Designing a minibinder against an alphaproteobacterial tail terminator

The target was a tail terminator protein from Alphaproteobacteria.

Target sequence: MSSLAVKTAVRARLTALWDPVNAAIREPNRSFDPQGRPWIDIRFPGAGADRADIGDAENPLWNEVGAFMVDVYIPAGDGPDLADALAEAAAAIFQGREFDGVECRNRLPGQSGERAPEGMQGAWWGVSFGIGYRYQSIGSP

The starting design was a 75-residue minibinder: SRVEELERILQRLYSTYVPLEALEFDAEDKQKREGDSPEIREAIRTLQDLQARVVALIEAVLAELAKAKEAERRQ

Backbone model:
Amino acid sequence: MSSLAVKTAVRARLTALWDPVNAAIREPNRSFDPQGRPWIDIRFPGAGADRADIGDAENPLWNEVGAFMVDVYIPAGDGPDLADALAEAAAAIFQGREFDGVECRNRLPGQSGERAPEGMQGAWWGVSFGIGYRYQSIGSP
Amino acid sequence: SRVEELERILQRLYSTYVPLEALEFDAEDKQKREGDSPEIREAIRTLQDLQARVVALIEAVLAELAKAKEAERRQ
Repeated sequence: MSSLAVKTAVRARLTALWDPVNAAIREPNRSFDPQGRPWIDIRFPGAGADRADIGDAENPLWNEVGAFMVDVYIPAGDGPDLADALAEAAAAIFQGREFDGVECRNRLPGQSGERAPEGMQGAWWGVSFGIGYRYQSIGSP
Repeated sequence: SRVEELERILQRLYSTYVPLEALEFDAEDKQKREGDSPEIREAIRTLQDLQARVVALIEAVLAELAKAKEAERRQ
């Protein structure tokens, strides 16, 4: 499970660098109405933490390694191009970047044509991609 | 369903990718700490190749998933 520190850093980076005119950012466990506009979401499907430093018993270093998924949704019916362009713009925020101790690397392919999560009104066409990351911490994982 | 089955396989492939990523980070940390060697370069290259192979499997599953979703829409 991705740590609170990673979730916070990733969401804060998106909020800081993403122009909301391009797409609304969905926050988990909150009311959200995109009002027919494109929108973007981040999911944290999982991570593991292992001790990185066997010899330093007083201040163990832990590696959290995982991936997060970025989902981009546009109104259905206008082809794939806008979603692909927004996904490329979102990937540029993260791929190969380091921020707040989160070291992002490779982009992973994700689904196209995905339906929006349950409970979203309207017809949506989605694309997703993943970003692999490492986060190092001292002490408990 | 075929779609649900492929989605399950896809999730397992993402879960397979993450440990390979972790091993590459470990090898790179060892290289920084202990210096470059032919053995550590070989290990890093092998881990990158394994990651690329898992990505290729993800791409293949995504292609099958797109076909399965299209087939469900045509019913």

The site lay mostly on the target's strands. The binder's first helix ran across target Val65, Leu108, Arg105 and Arg134, while its second lay against Pro109, Gly110 and Gln111. All structures and binding effects here came from a prediction model, and none from laboratory measurement. Each step changed residues of the binder, starting from the incumbent, the best design so far.

Step 1. Phe25Lys replaced a ring resting on target Glu103, Arg105 and Arg134, and Leu62Met replaced a leucine covering Pro109, Gly110 and Gln111. With both installed, the binder was predicted to be far inferior. No reliable pose emerged. A lysine between arginines might have been repelled, but its effect could not be separated from the methionine's.

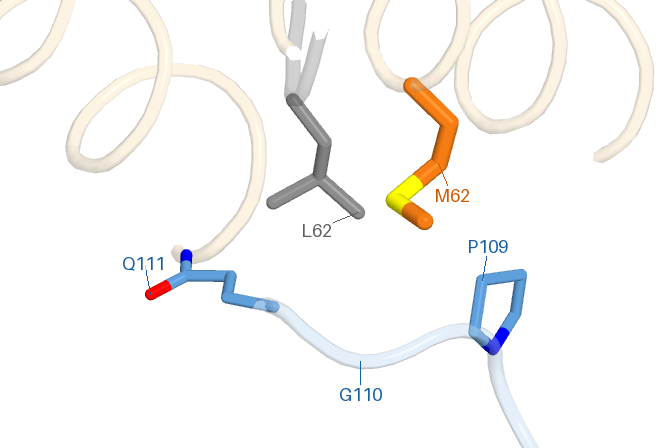
Leu62Met beside target Pro109, Gly110 and Gln111, with the old side chain gray, the new one orange and target residues blue. Only one of the repeated predictions is pictured each time, with dashes for its possible hydrogen bonds; the text follows the consensus of the predictions, so the two can differ.

Step 2. Glu28Met altered a salt-bridge partner of target Arg105, and Leu62Asn altered the cover over Pro109 to Gln111. The pair left the modelled hold much looser. Met28 lay against Arg105 without a charge to offer. Asn62 hydrogen-bonded to the Gly110 backbone and touched Gln111, but left Pro109. That bond probably could not repay the lost charge pairing and nonpolar contact.

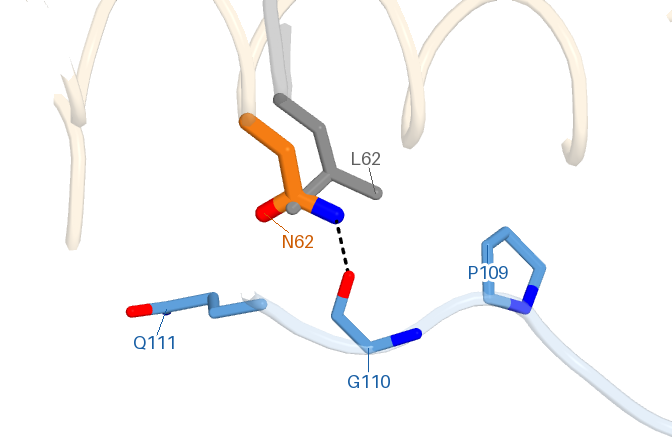
Leu62Asn with target Pro109, Gly110 and Gln111.

Step 3. Glu24Tyr and Glu28Asp changed the glutamates paired with target Arg105, while Leu62Arg changed the leucine over Pro109. Given these, the model expected greatly diminished binding. It could not place the binder with confidence. Aspartate kept the charge but had less reach, and any of the three changes could have been responsible.

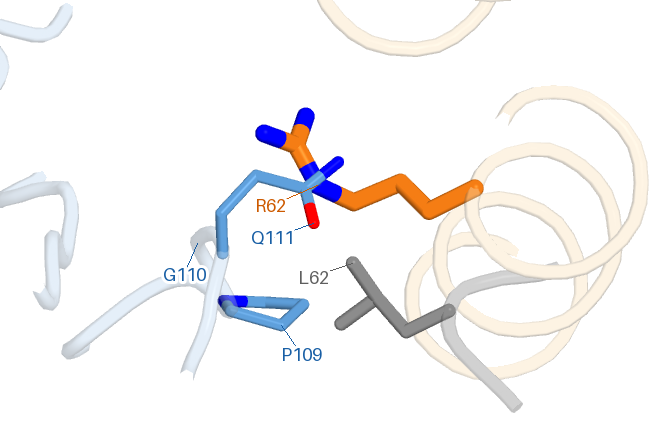
Leu62Arg next to target Pro109, Gly110 and Gln111.

Step 4. Glu21Met replaced a residue that touched target Val65 and Gly132 and hydrogen-bonded to the Tyr133 backbone. Glu42Ala and Val61Thr, in the second helix, involved no lasting target contact. Modelling suggested better binding, and this design became the incumbent. Met21 kept only the Gly132 contact. Removing a charge from a partly nonpolar patch may have helped, though the other changes could have contributed.

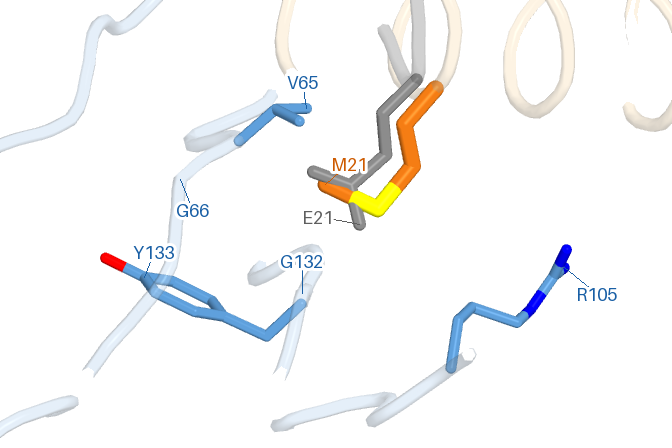
Glu21Met among target Val65, Gly66, Arg105, Gly132 and Tyr133.

Step 5. Tyr17Trp replaced a tyrosine that hydrogen-bonded to target Asn106 and leaned on Leu108, and Met21Gly removed the side chain over Gly132. With these in place, the predicted binder was much poorer. Trp17 reached Leu108 and Gly132 but lacked the hydrogen bond, and Gly21 made no stable contact. Glycine plausibly left a gap and loosened the helix.

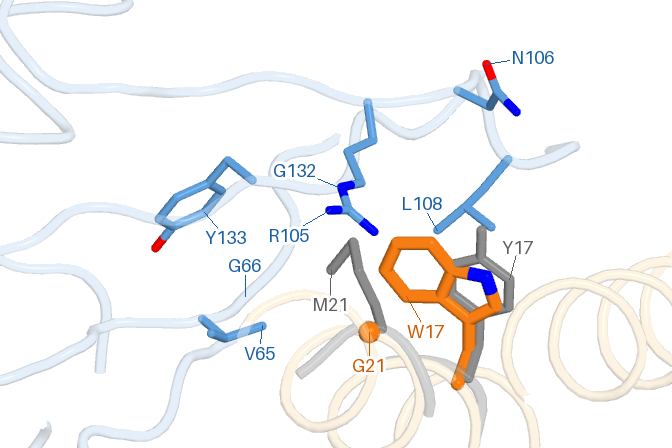
Tyr17Trp and Met21Gly near target Val65, Arg105, Asn106, Leu108 and Gly132.

Step 6. Glu28Arg reversed a charge paired with target Arg105, and Ile58Asn made a contact with Pro109 polar. They left the computed hold far weaker. No convincing pose was found. Repulsion between arginines and poorer packing on the proline were both reasonable suspects.

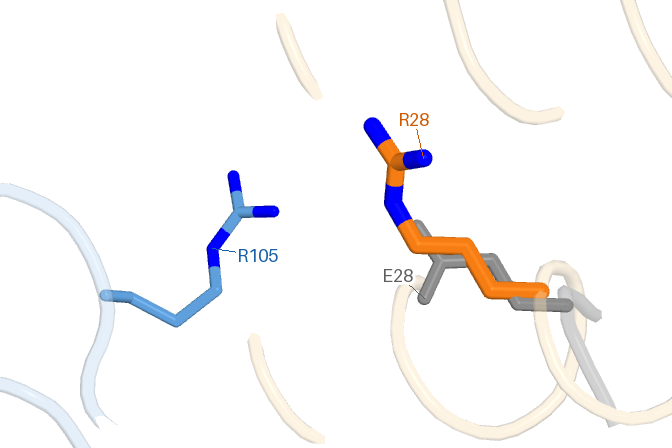
Glu28Arg and target Arg105.

Step 7. Met21Leu changed the residue over target Gly132, and Leu47Tyr changed one with no regular target contact. Given these, the model expected improved binding, and both were carried forward. Leu21 fitted against Val65, Arg105, Gly132 and Tyr133, while Tyr47 stayed off the target. Branched leucine seemed to fill this patch better than methionine, although it was not tested alone.

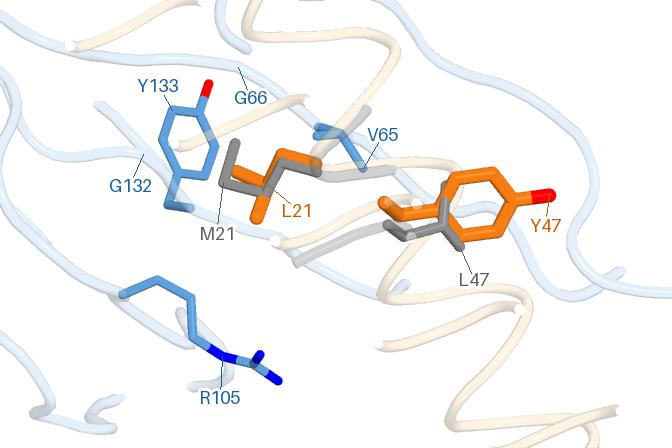
Met21Leu and Leu47Tyr, shown with target Val65, Gly66, Arg105, Gly132 and Tyr133.

Step 8. Tyr14Phe removed the hydroxyl from a residue that lay on target Leu108 and hydrogen-bonded to the Pro109 backbone. Leu62Arg replaced the leucine on Pro109, Gly110 and Gln111. Calculation suggested much poorer binding. Phe14 kept Leu108 without the bond, Arg62 lost Pro109, and binder Lys69 lost its hydrogen bond to Gln111. Both helices had apparently given up their grip on the proline.

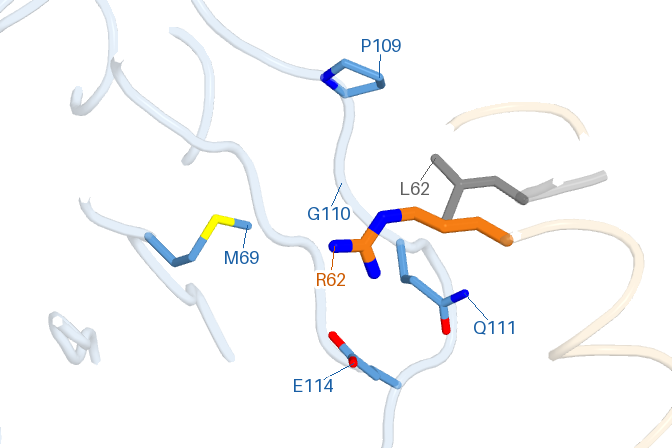
Leu62Arg with target Met69, Pro109, Gly110, Gln111 and Glu114.

Step 9. Tyr14Phe, at the Leu108 and Pro109 contact, came with Val18Phe, which enlarged a residue on target Val65 and Gly66. With these installed, the binder was predicted to be inferior. Phe18 lay over Gly66 and Ala67, Phe14 only grazed Leu108, and binder Leu21 lost Tyr133. Binder Gln51 gained a hydrogen bond to Asn106, which seemingly did not offset the missing hydroxyl and disturbed packing.

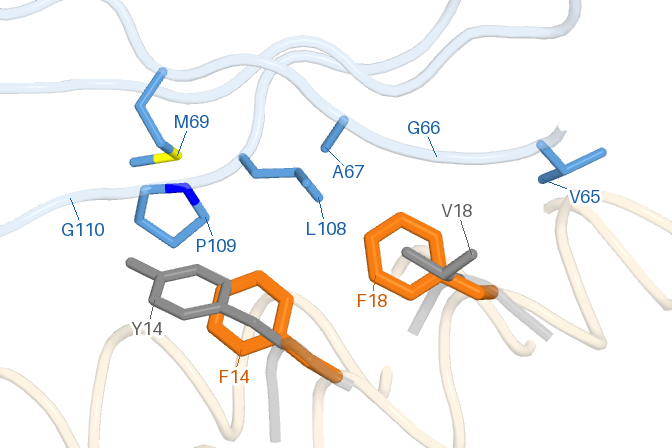
Val18Phe and Tyr14Phe along target Val65 to Ala67, Met69 and Leu108 to Gly110.

Step 10. Asp26Glu lengthened a residue that just brushed target Asn63, and Leu62Met again replaced the leucine over Pro109 to Gln111. They left the predicted hold looser. Glu26 had no persistent contact, and Met62 touched the same residues as leucine. The contacts did little to explain the loss, though methionine's flexibility might have carried a cost.

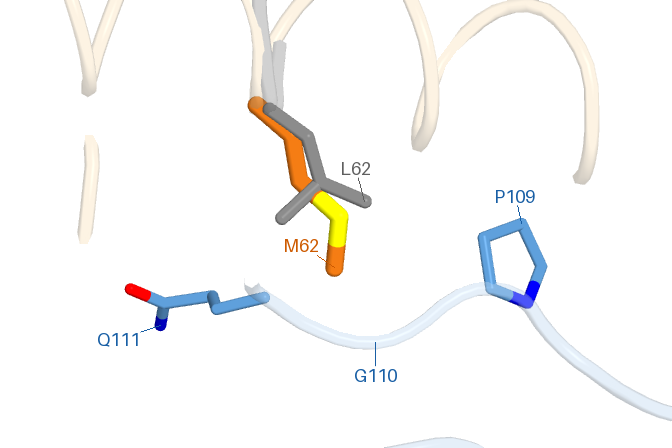
Leu62Met against target Pro109, Gly110 and Gln111.

Step 11. Arg12Ile changed a residue with no steady hold on the target, and Phe25Trp enlarged the ring on Glu103, Arg105 and Arg134. Given these, the model expected essentially unaltered binding, so the incumbent stayed. Ile12 remained uninvolved. Trp25 added Val65 and Tyr133, but binder Leu21 lost Arg105 and Tyr133. The larger ring appeared to gain ground at its neighbour's expense.

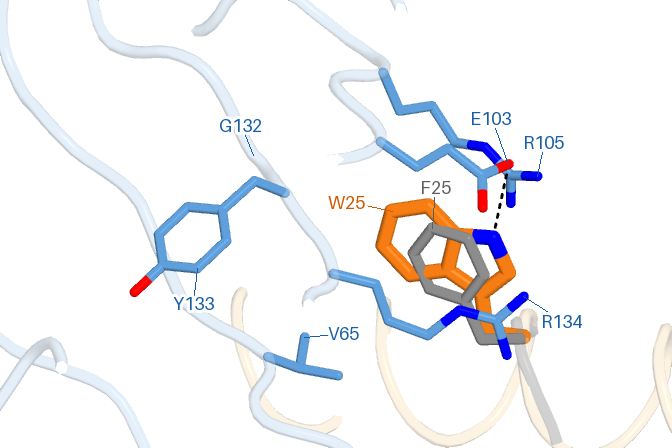
Phe25Trp among target Val65, Glu103, Arg105, Tyr133 and Arg134.

Step 12. Val18Ser altered the contact with target Val65 and Gly66, while Glu59Phe and Leu62Trp enlarged residues resting on Pro109. Modelling suggested far poorer binding. The binder shifted: Ser18 hydrogen-bonded to the Val65 backbone, Phe59 spread from Pro109 to Met69 and Phe129, and Trp62 moved to Arg43, Pro45 and Met69. Binder Tyr14 lost Leu108 and its bond to Pro109. The added bulk probably displaced a better arrangement.

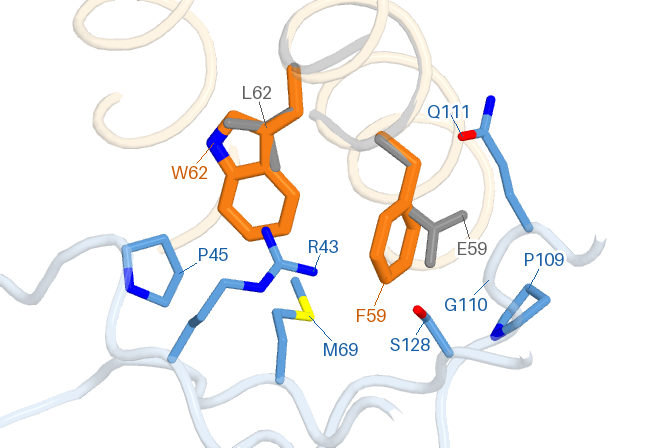
Glu59Phe and Leu62Trp near target Arg43, Pro45, Met69 and Pro109 to Gln111, with the old binder laid onto the new pose.

Step 13. Tyr14Phe changed the hydrogen-bond donor to target Pro109, Ala22Val a contact with Val65, and Glu28Tyr a salt bridge to Arg105. With all three, the modelled binder was far inferior. Phe14 kept Leu108, Val22 kept Val65, and Tyr28 lay against Arg105 and hydrogen-bonded to it. Binder Val18 lost Gly66, and Leu21 lost Tyr133. Giving up both the backbone bond and a charge pair was a likely cause.

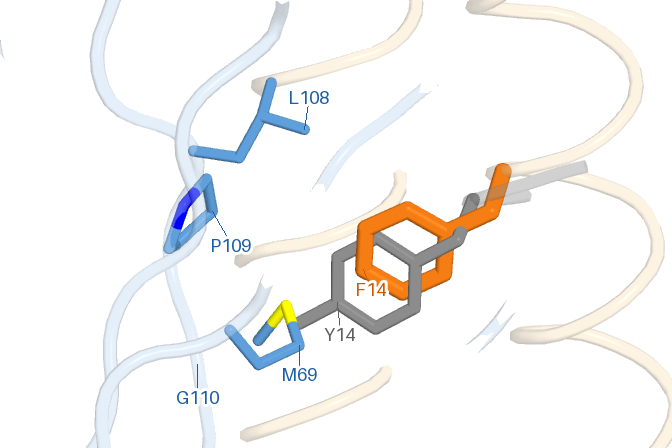
Tyr14Phe beside target Met69, Leu108, Pro109 and Gly110.

Step 14. Glu28Lys reversed the charge facing target Arg105, and Leu62Tyr put a ring in place of the leucine on Pro109 to Gln111. They left the computed hold much looser. Lys28 sat close to Arg105, positive against positive, and Tyr62 kept Gly110 and Gln111 but missed Pro109. Either defect could have mattered.

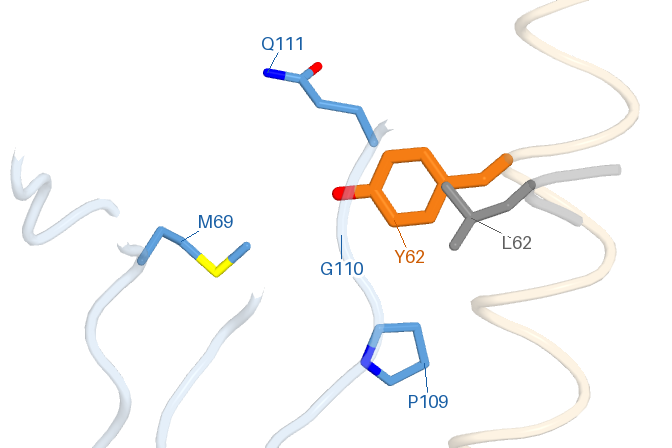
Leu62Tyr with target Met69, Pro109, Gly110 and Gln111.

Step 15. Glu24Arg reversed the other charge paired with target Arg105, alongside Leu62Met over Pro109 to Gln111. Given these, the model expected diminished binding. Arg24 hydrogen-bonded to Asn106 but stood near Arg105, and Met62 kept leucine's contacts. Repulsion was plausible, but step 10 had also declined with Met62, so the arginine's share was unclear.

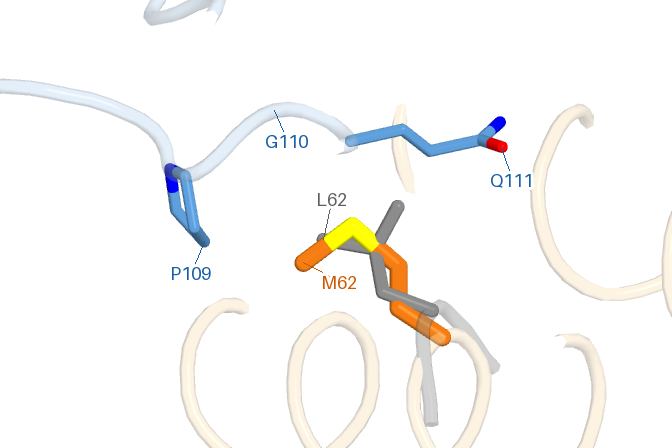
Leu62Met over target Pro109, Gly110 and Gln111.

Step 16. Tyr14Lys replaced the ring at target Leu108 and Pro109, Ala22Glu the small contact with Val65, and Glu28His a partner of Arg105. Calculation suggested much poorer binding. The binder found no dependable placement. Putting charges against nonpolar surface while removing a salt bridge may have been too much together.

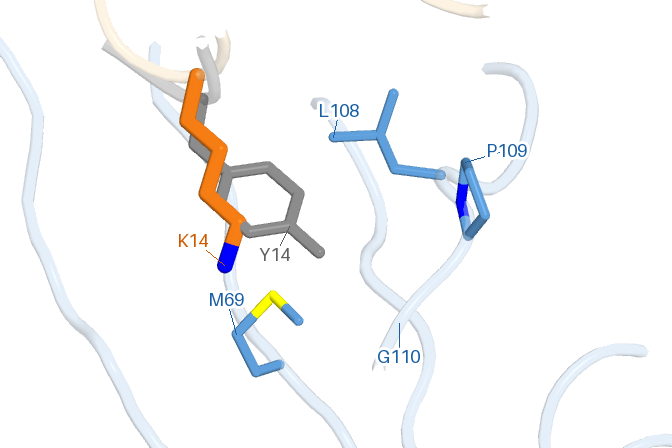
Tyr14Lys near target Met69 and Leu108 to Gly110, with the variant laid onto the earlier design's pose.

Step 17. Glu4Ala changed a residue with no settled target contact, and Leu65Trp enlarged one resting on target Gln111. With these installed, the binder was predicted to be superior, and it became the incumbent. Ala4 stayed off the target, while Trp65 covered Gln111 and Ser112. Binder Tyr14 touched Met69, though Lys69 lost its bond to Gln111. The broad ring probably found spare surface at the edge of the site, but an effect of Ala4 could not be excluded.

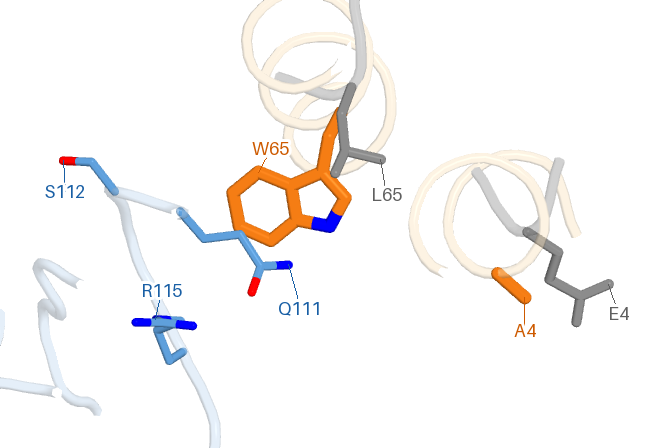
Leu65Trp and Glu4Ala, shown with target Gln111, Ser112 and Arg115.

That design was the best overall, with a confidently modelled interface and far better predicted binding than the start. It carried Glu4Ala, Glu21Leu, Glu42Ala, Leu47Tyr, Val61Thr and Leu65Trp.

Final sequence: SRVAELERILQRLYSTYVPLLALEFDAEDKQKREGDSPEIRAAIRTYQDLQARVVALIEATLAEWAKAKEAERRQ

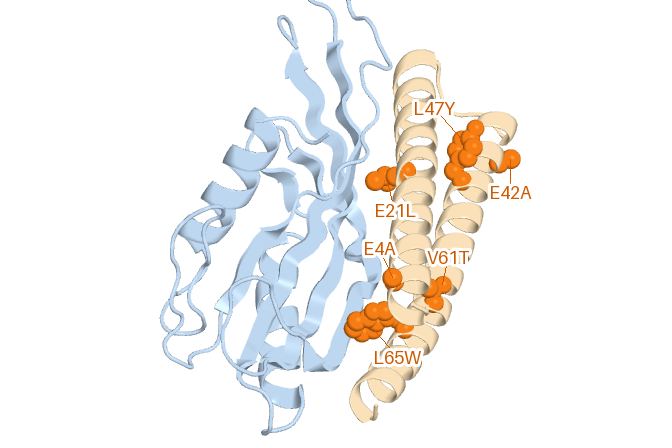
The final complex, with the target pale blue, the binder pale orange and side chains that differ from the start as orange spheres.

What did this target want? Because changes always came in groups, the preferences were inferred. On the binder's first helix, the predictions favored tyrosine at 14, with its ring on target Leu108 and its hydrogen bond to the Pro109 backbone. They favored keeping Tyr17 and small Val18 and Ala22, with leucine at 21 to fill the patch by target Val65 and Gly132. Position 25 suited an aromatic ring, with no evident gain from tryptophan. Glutamates at 24 and 28 paired with target Arg105, and Asp29, never varied, paired with Arg134 despite lying near target Asp53.

On the second helix, the predictions favored keeping Ile58 and Leu62 against target Pro109, with tryptophan at 65 over Gln111 and Ser112. They argued against positive charges facing Arg105, losing the Tyr14 hydroxyl, emptying position 21 and crowding the proline with large rings. Every design that replaced Tyr14, Glu28 or Leu62 was predicted to bind less well, even when it gained new contacts.